Biochemist: The target is a DUF6305 domain-containing protein from unclassified Candidatus Aminicenantes, possibly just one domain of it: MKRTIVTLKSLATIIMILSAGAQPKPPQFSPPALITSAGQNAEVQMVAVLAKRAGLDHNLNKLATAEDLSGQRTLILVLGASLKGLGAAGLDISKEMNRVQGLVEAARQKNIPVLCLHLGGEERRGAQSDEFIKAFLPAARMAIVVKSGNKDGLFTRLCQEHSIVLVEVEKTVEALEPLKKAFALS

The starting minibinder is: DDDDDFDYSALDDDTLERYLLQAAALAEVLYGDDDDALEEYNEEFSEEPSDEFLRFFRAYLKLRGR

Backbone model:
């Protein structure tokens, strides 16, 4: 009898979620998360440290491709170009753009949500970094950005245009709390 | 746990911020291909690293790659 009668509360909750998106809007992501860079930046390693401190089940793979999405429920992209990092990885801008583009397209096809971070601030802005930001931020559901990297409002405009939840922080370590909230971690 | 585990919860936020910035810069000196990285590192991080930072850095390096 109880299993046959879905409670009006449960049905109303389901209808409310489906019908209007009326729920308050912190986006929610699920572990495990595949962490990679978009531009071979050093900040991808900082995100891995924050994920470990957050208790987030994650996999760091700086050279991740579409096959690495198997078993993953979130893709985390750390945005920003480092020519030094690209050279150390045996990559150039074009090869890295191709790698990340293939990864993001595979995530879209598998309905794997994307969380972007830009933690390098003002020093991780410029023609090359902005190329990765403009190419890949639009695929995200949420972005966590150090404010000094958003002085010109680029992240604000792109996130508004693509309905991306933007969270700005003052320091790198402050990305920890919005990261925890994004995954509903304590 | 393993000798590569660092208790990141033991660091206050200001210390974690400094260590993250310093570790990224030091990794560039050691594993990057920029000849100027050492000069840039010394400009910003002129003090000898603490034993705690060196333990942090070892754990940081182990997270770097699979």
């Amino acid at each position: 009898m109880k299993r046959t009668i879905v409670t009006l509360k449960s049905l109303a909750t389901i209808i409310m979620i489906l019908s209007a998106g009326a729920q308050p809007k912190p986006p929610q992501f699920s572990p495990p998360a595949l962490i990679t860079s978009a531009g071979q930046n050093a900040e991808v390693q900082m995100v891995a440290v924050l994920a470990k401190r957050a208790g987030l089940d994650h996999n760091l793979n700086k050279l991740a491709t579409a096959e690495d999405l198997s078993g993953q429920r979130t893709l985390i992209l750390v945005l920003g170009a480092s020519l030094k990092g690209l050279g150390a990885a045996g990559l150039d801008i074009s090869k890295e753009m191709n790698r990340v583009q293939g990864l993001v397209e595979a995530a879209r096809q598998k309905n794997i949500p994307v969380l972007c971070l830009h933690l390098g601030g003002e020093e991780r802005r410029g023609a090359q970094s902005d190329e990765f930001i403009k190419a890949f931020l639009p695929a995200a559901r949420m972005a966590i950005v150090v404010k000094s990297g958003n002085k010109d409002g680029l992240f604000t405009r792109l996130c508004q245009e693509h309905s991306i939840v933007l969270v700005e922080v003052e320091k790198t370590v402050e990305a920890l709390e919005p990261l925890k909230k994004a995954f509903a971690l304590s | 746990d393993d000798d590569d585990d660092f208790d990141y919860s033991a660091l206050d936020d200001d210390t974690l911020e400094r260590y993250l910035l310093q570790a990224a810069a030091l990794a560039e000196v050691l594993y990057g291909d920029d000849d100027d990285a050492l000069e840039e590192y010394n400009e910003e991080f002129s003090e000898e690293p603490s034993d705690e930072f060196l333990r942090f850095f070892r754990a940081y390096l182990k997270l770097r790659g699979r």

Structural biologist: Every structure and every effect on binding here is computed rather than measured.

Biochemist: Give me a call on Ala24→Phe + Arg64→Ile: keep, cut, or indifferent?

Structural biologist: Cut; predicted binding worsens. Ala24, in the binder's first helix, grazes the target's Ala42 and Met46. Arg64, in its third, rests on target Gln45, near the like-charged Lys62. The mutant has no reliable placement, and neither mutation can be singled out.

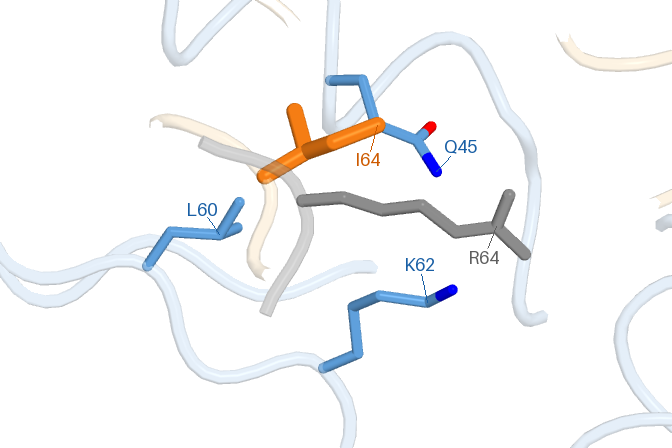
Arg64→Ile near target Gln45, Leu60 and Lys62, with the old side chain gray, the new one orange and target residues blue. In every panel, a dashed line is a polar contact in that particular model; only those that persist from model to model count as bonds in the text.

Biochemist: Should Tyr8→Phe + Asp34→Asn be considered a gain-of-binding mutant?

Structural biologist: No, it is predicted to lose binding. Both are loop residues: Tyr8 lies against target Val49, Lys52 and Arg53, and Asp34 forms a salt bridge with target Lys84. Losing the hydroxyl or the charge might matter, but the mutant's docking is too uncertain to tell.

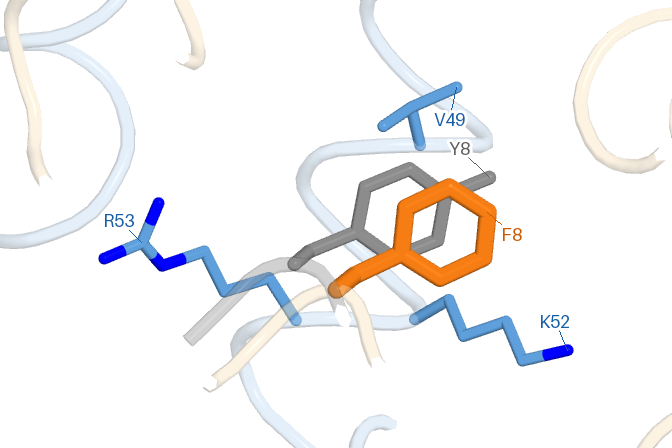
Tyr8→Phe beside target Val49, Lys52 and Arg53.

Biochemist: Would Leu20→Glu + Leu63→His be a step backward for this binder?

Structural biologist: Yes, modelled binding worsens. Leu20 covers target Met46 and Val49, while Leu63 meets Val49 and Lys52. No convincing complex emerges, perhaps because polar side chains suit this greasy helix face poorly.

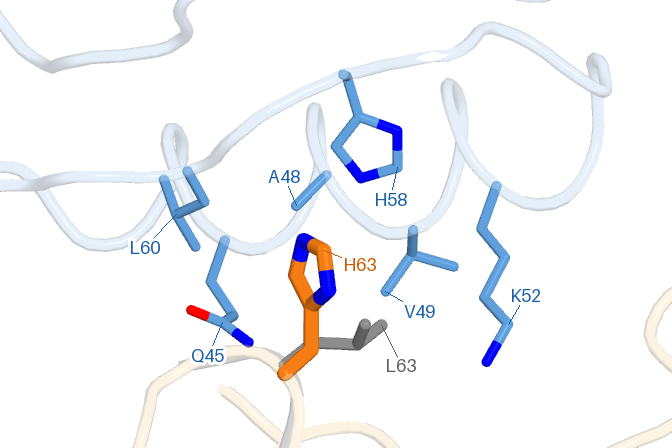
Leu63→His overlaid on the working design's pose, near target Val49 and Lys52.

Biochemist: Tyr31→Leu: keep or toss, binding-wise?

Structural biologist: Keep; predicted binding improves, making this the working design. At the end of the first helix, tyrosine only brushes target Ala88, while leucine brushes Lys84, Gly85 and Ala88. The smaller side chain may fit more easily, though such light contacts explain little.

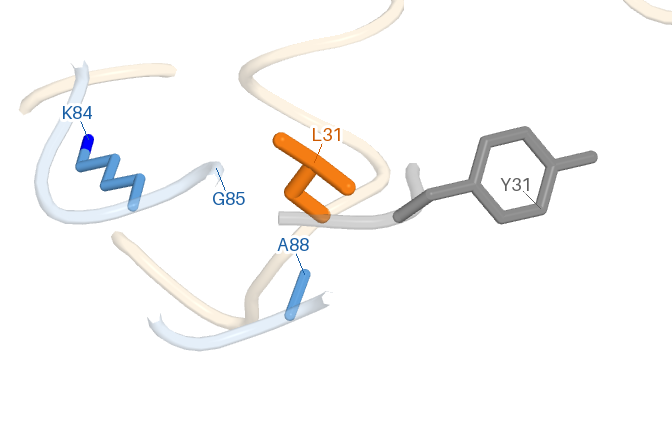
Tyr31→Leu beside target Lys84, Gly85 and Ala88.

Biochemist: Would the Ala27→Phe mutant outcompete the working design for the target?

Structural biologist: No, it is predicted to lose badly. Ala27, in the first helix, makes no lasting target contact, and the mutant finds no dependable pose. The contacts don't explain it.

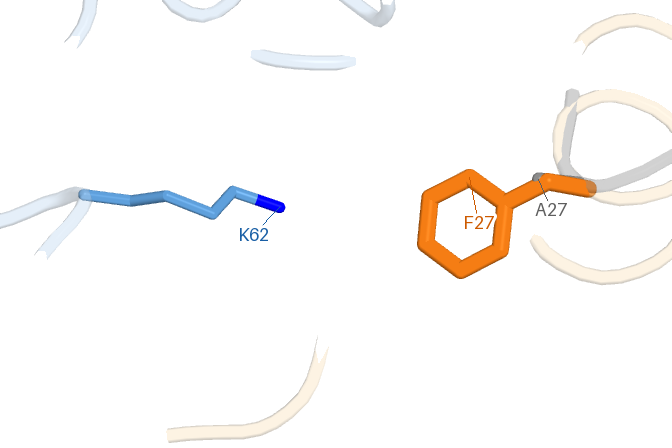
Ala27→Phe overlaid on the working design's pose, with target Lys62.

Biochemist: What's your call on Glu17→Asp + Glu28→Asp: keep, cut, or indifferent?

Structural biologist: Cut; computed binding worsens sharply. From the first helix, Glu17 hydrogen-bonds to the backbone of target Thr172 and Val173, and Glu28 pairs with target Lys84. Aspartate keeps the charge but has less reach and favors helices less. Either mutation could be why the pose becomes uncertain.

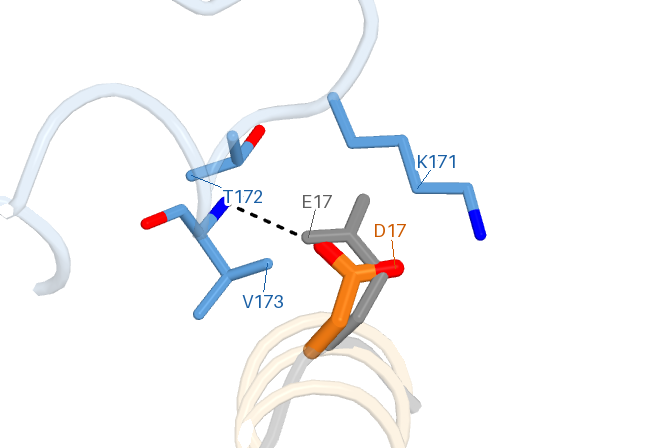
Glu17→Asp beside target Lys171, Thr172 and Val173.

Biochemist: Does Arg64→Asp count as a gain-of-binding mutation?

Structural biologist: No, the predicted loss is large. In the working design Arg64 only skims the target's Leu60. An acid might seem to suit target Lys62 nearby, yet no credible complex forms, and the old contact doesn't say why.

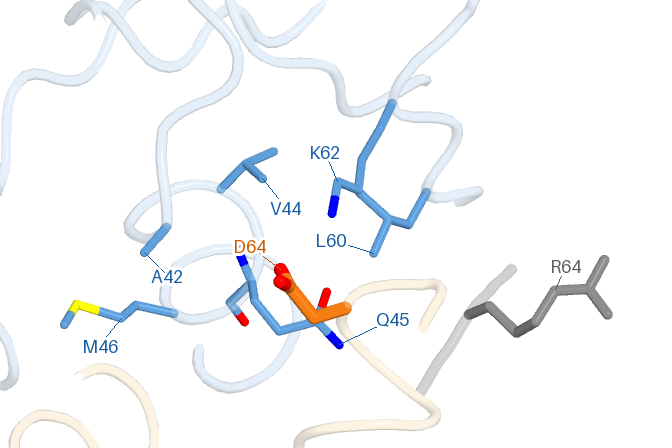
Arg64→Asp overlaid on the working design's pose, near target Gln45, Leu60 and Lys62.

Biochemist: Would Leu31→Arg + Tyr60→His be a step backward?

Structural biologist: Yes, a long one in the predictions, with no trustworthy pose. The binder's Tyr60, in the third helix, sits on target Gln45 and Val49, and histidine offers less hydrophobic surface. Arg31 would also bring positive charge toward target Lys84. Either could hurt.

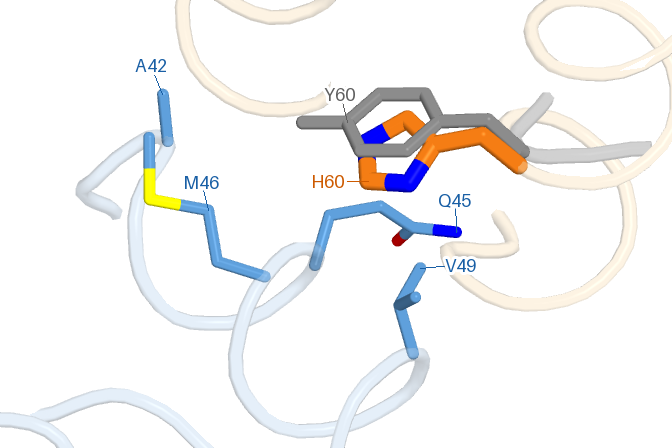
Tyr60→His overlaid on the working design's pose, near target Gln45, Met46 and Val49.

Biochemist: Glu28→Gln + Gly65→Glu: keep or toss?

Structural biologist: Toss; expected binding is far worse, and the placement is unclear. Glutamine gives up the charge that pairs Glu28 with target Lys84. Gly65, in the binder's tail, hardly touches target Leu60, but its flexibility could matter too.

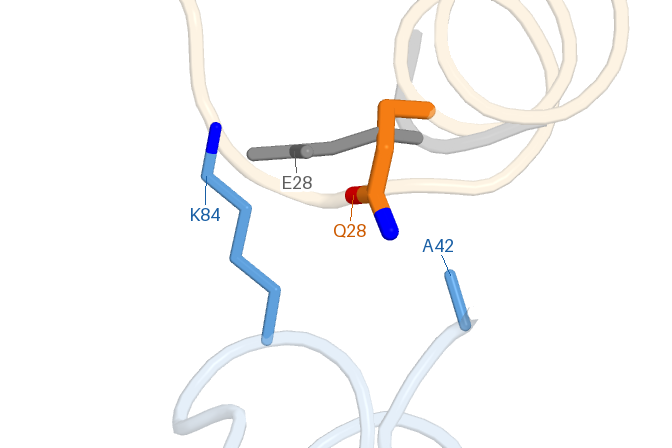
Glu28→Gln overlaid on the working design's pose, with target Ala42 and Lys84.

Biochemist: Would Glu17→Asn + Tyr60→Phe outcompete the working design?

Structural biologist: Yes, by a wide predicted margin, so it takes over. Asn17 retains the hydrogen bonds to the backbone of target Thr172 and Val173 without a charge. Phe60 preserves the old contacts and adds target Met46, which plausibly suits a ring without a hydroxyl. Elsewhere, binder Leu20 reaches target Leu50, Ala24 settles on Met46, and Glu28 hydrogen-bonds to Ser82. The credit belongs to the pair.

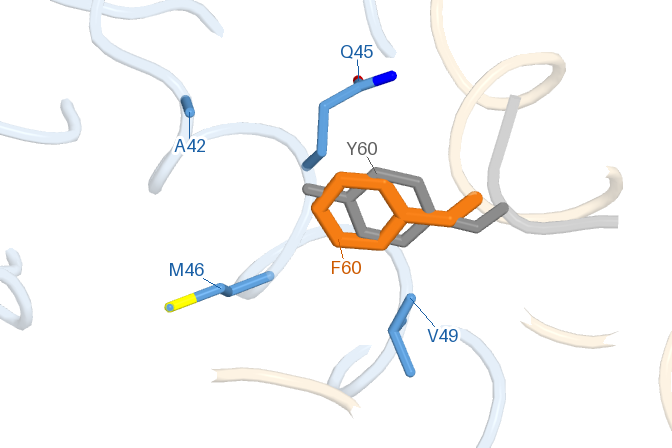
Tyr60→Phe beside target Gln45, Met46 and Val49.

Biochemist: Your call on Arg64→Gly + Arg66→Gln: keep, cut, or indifferent?

Structural biologist: Keep; modelled binding improves, and both mutations join the working design. Arg64 only grazes target Leu60 and Lys62, whereas Gly64 makes a backbone hydrogen bond to Lys62. At the tail's tip, Gln66 drops a faint contact with target Asn61. Glycine's flexibility may help, as may shedding positive charge, though charge alone wouldn't explain the loss with Asp64.

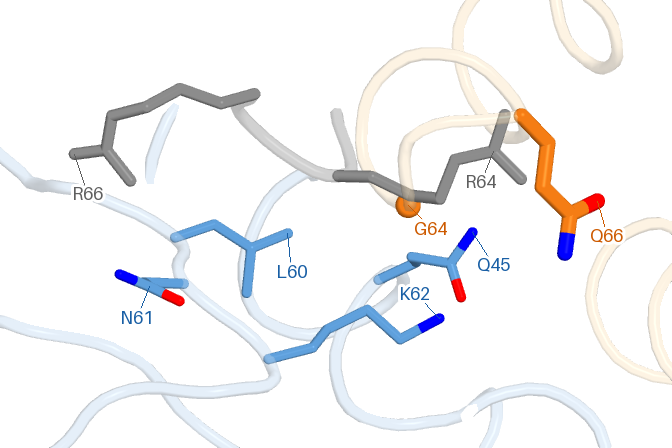
Arg64→Gly + Arg66→Gln near target Leu60, Asn61 and Lys62.

Biochemist: Should Ser9→Asn be considered a gain-of-binding mutation?

Structural biologist: No, it is neutral in the predictions, so Ser9 stays. This loop serine has no steady partner. Asparagine just reaches target Arg53, while binder Tyr8 stops packing against that residue, perhaps an even trade.

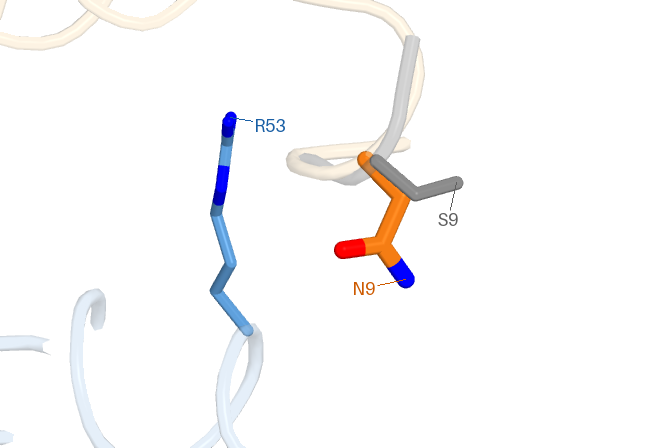
Ser9→Asn beside target Arg53.

Biochemist: Would Gly32→Ala be a step backward?

Structural biologist: No, predicted binding more or less stands still, and Gly32 remains. In the loop after the first helix, the added methyl firms up a glancing contact with target Lys84, apparently to little effect.

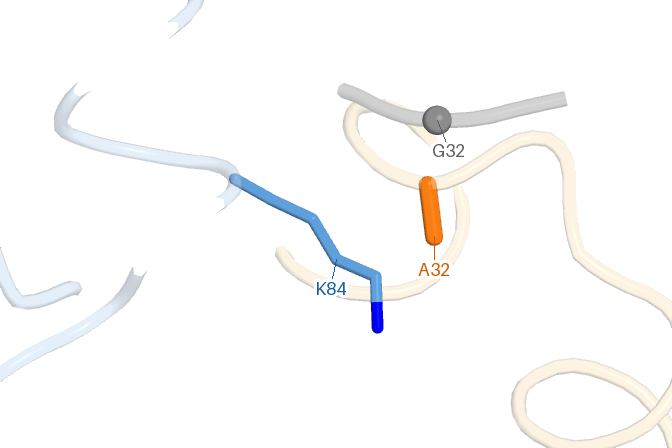
Gly32→Ala beside target Lys84.

Biochemist: Leu20→Phe + Phe60→Val: keep or toss, binding-wise?

Structural biologist: Toss; computed binding falls steeply. Phe20 keeps target Met46, Val49 and Leu50 and adds Thr172 and Val173, but Val60 loses Met46. Binder Tyr8 lets go of target Arg53, and Asn17 loses its hydrogen bond to Thr172, although Glu28 regains its salt bridge with Lys84. Extra bulk at one site and too little at the other may shift the whole binder.

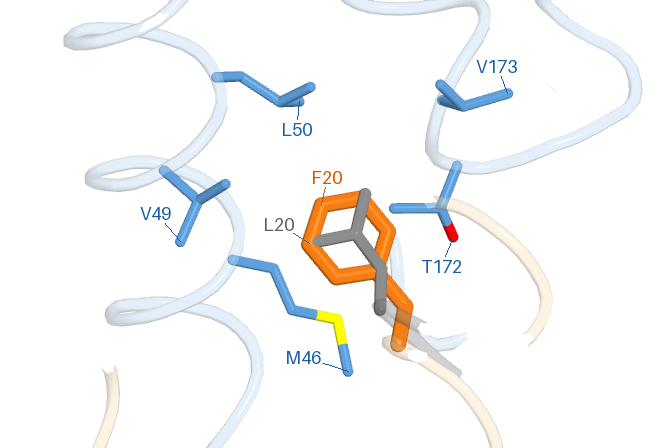
Leu20→Phe among target Met46, Val49, Leu50, Thr172 and Val173.

Biochemist: Would Ala24→Lys + Gly32→Ala outcompete the working design?

Structural biologist: Plausibly not; the predictions have them evenly matched, so nothing changes. Lys24 turns a light touch into packing on target Met46 and a salt bridge with Glu43, but nearby target Arg124 may repel it and offset that. Ala32 again leans on target Lys84.

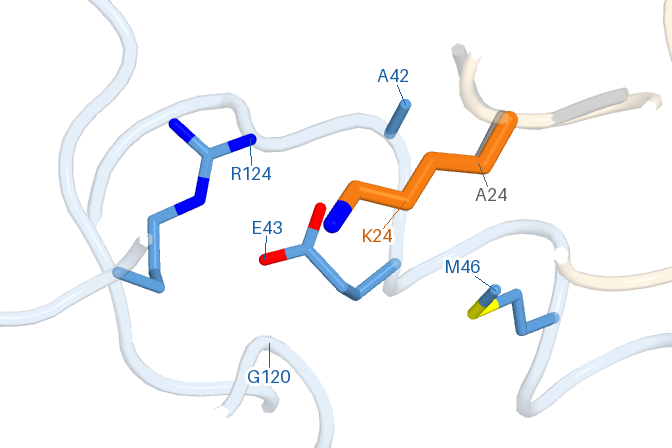
Ala24→Lys near target Glu43, Met46 and Arg124.

Biochemist: Give me a call on Asp36→Lys: keep, cut, or indifferent?

Structural biologist: Indifferent; predicted binding is flat, and Asp36 stays. Neither side chain holds a target contact from this spot in the second helix, which probably explains why reversing the charge is tolerated.

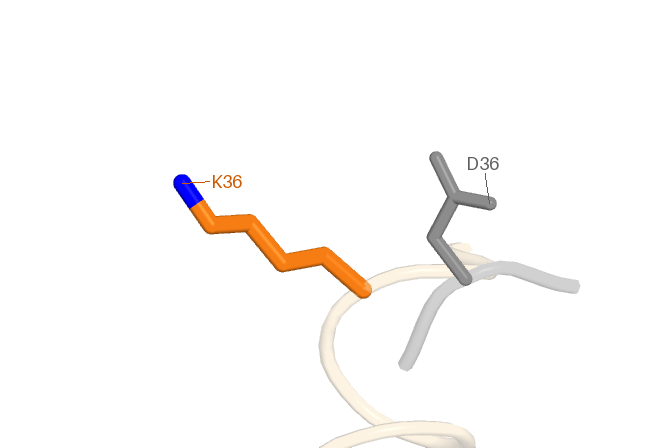
Asp36→Lys, with no target residue close enough to draw.

Biochemist: Is Ala27→Phe + Gly32→Ala a gain-of-binding mutant?

Structural biologist: No, modelled binding is about the same, and neither mutation is adopted. Phe27 now lies against target Ala42 and Gln45, with Ala32 on Lys84. The same phenylalanine fared very poorly earlier, so its effect seems to depend on the rest of the binder.

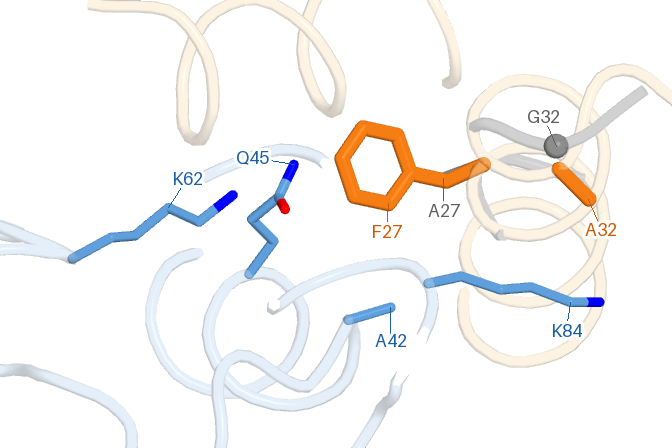
Ala27→Phe + Gly32→Ala near target Ala42, Gln45 and Lys84.

Biochemist: Which design comes out best overall?

Structural biologist: The one carrying Glu17→Asn + Tyr31→Leu + Tyr60→Phe + Arg64→Gly + Arg66→Gln. It is predicted to bind far better than the start, with a confidently modelled interface: DDDDDFDYSALDDDTLNRYLLQAAALAEVLLGDDDDALEEYNEEFSEEPSDEFLRFFRAFLKLGGQ

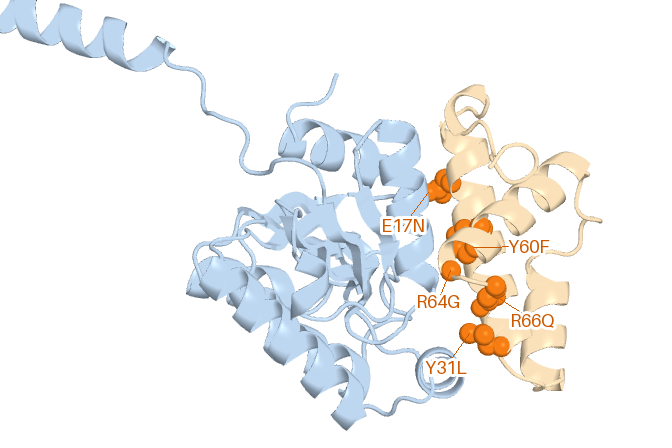
The final complex, with the target pale blue, the binder pale orange and side chains that differ from the start as orange spheres.

Biochemist: So what does this target want from a binder?

Structural biologist: The predictions favor hydrophobic cover for the target helix bearing Gln45, Met46, Val49, Leu50 and Lys52, supplied by binder Leu20, Phe56, Phe60 and Leu63. Beside that, target Arg53 takes packing from Tyr8 and Leu16, backbone hydrogen bonds from Tyr8 and Leu11, and a salt bridge from Asp13.

Around the edges they favor neutral Asn17 bonding to the backbone of target Thr172 and Val173, acidic Glu28 meeting target Ser82 and Arg124, Leu31 against target Lys84, and Gly64, whose backbone reaches target Lys62.

They disfavor Asp64 and, on evidence from paired mutations only, polar replacements at binder positions 20, 60 and 63, a larger residue at 20 with a smaller one at 60, and shortening or neutralizing Glu28. Extra contacts at 9, 24, 27 or 32 bring no predicted gain, so touching more of the target is not enough.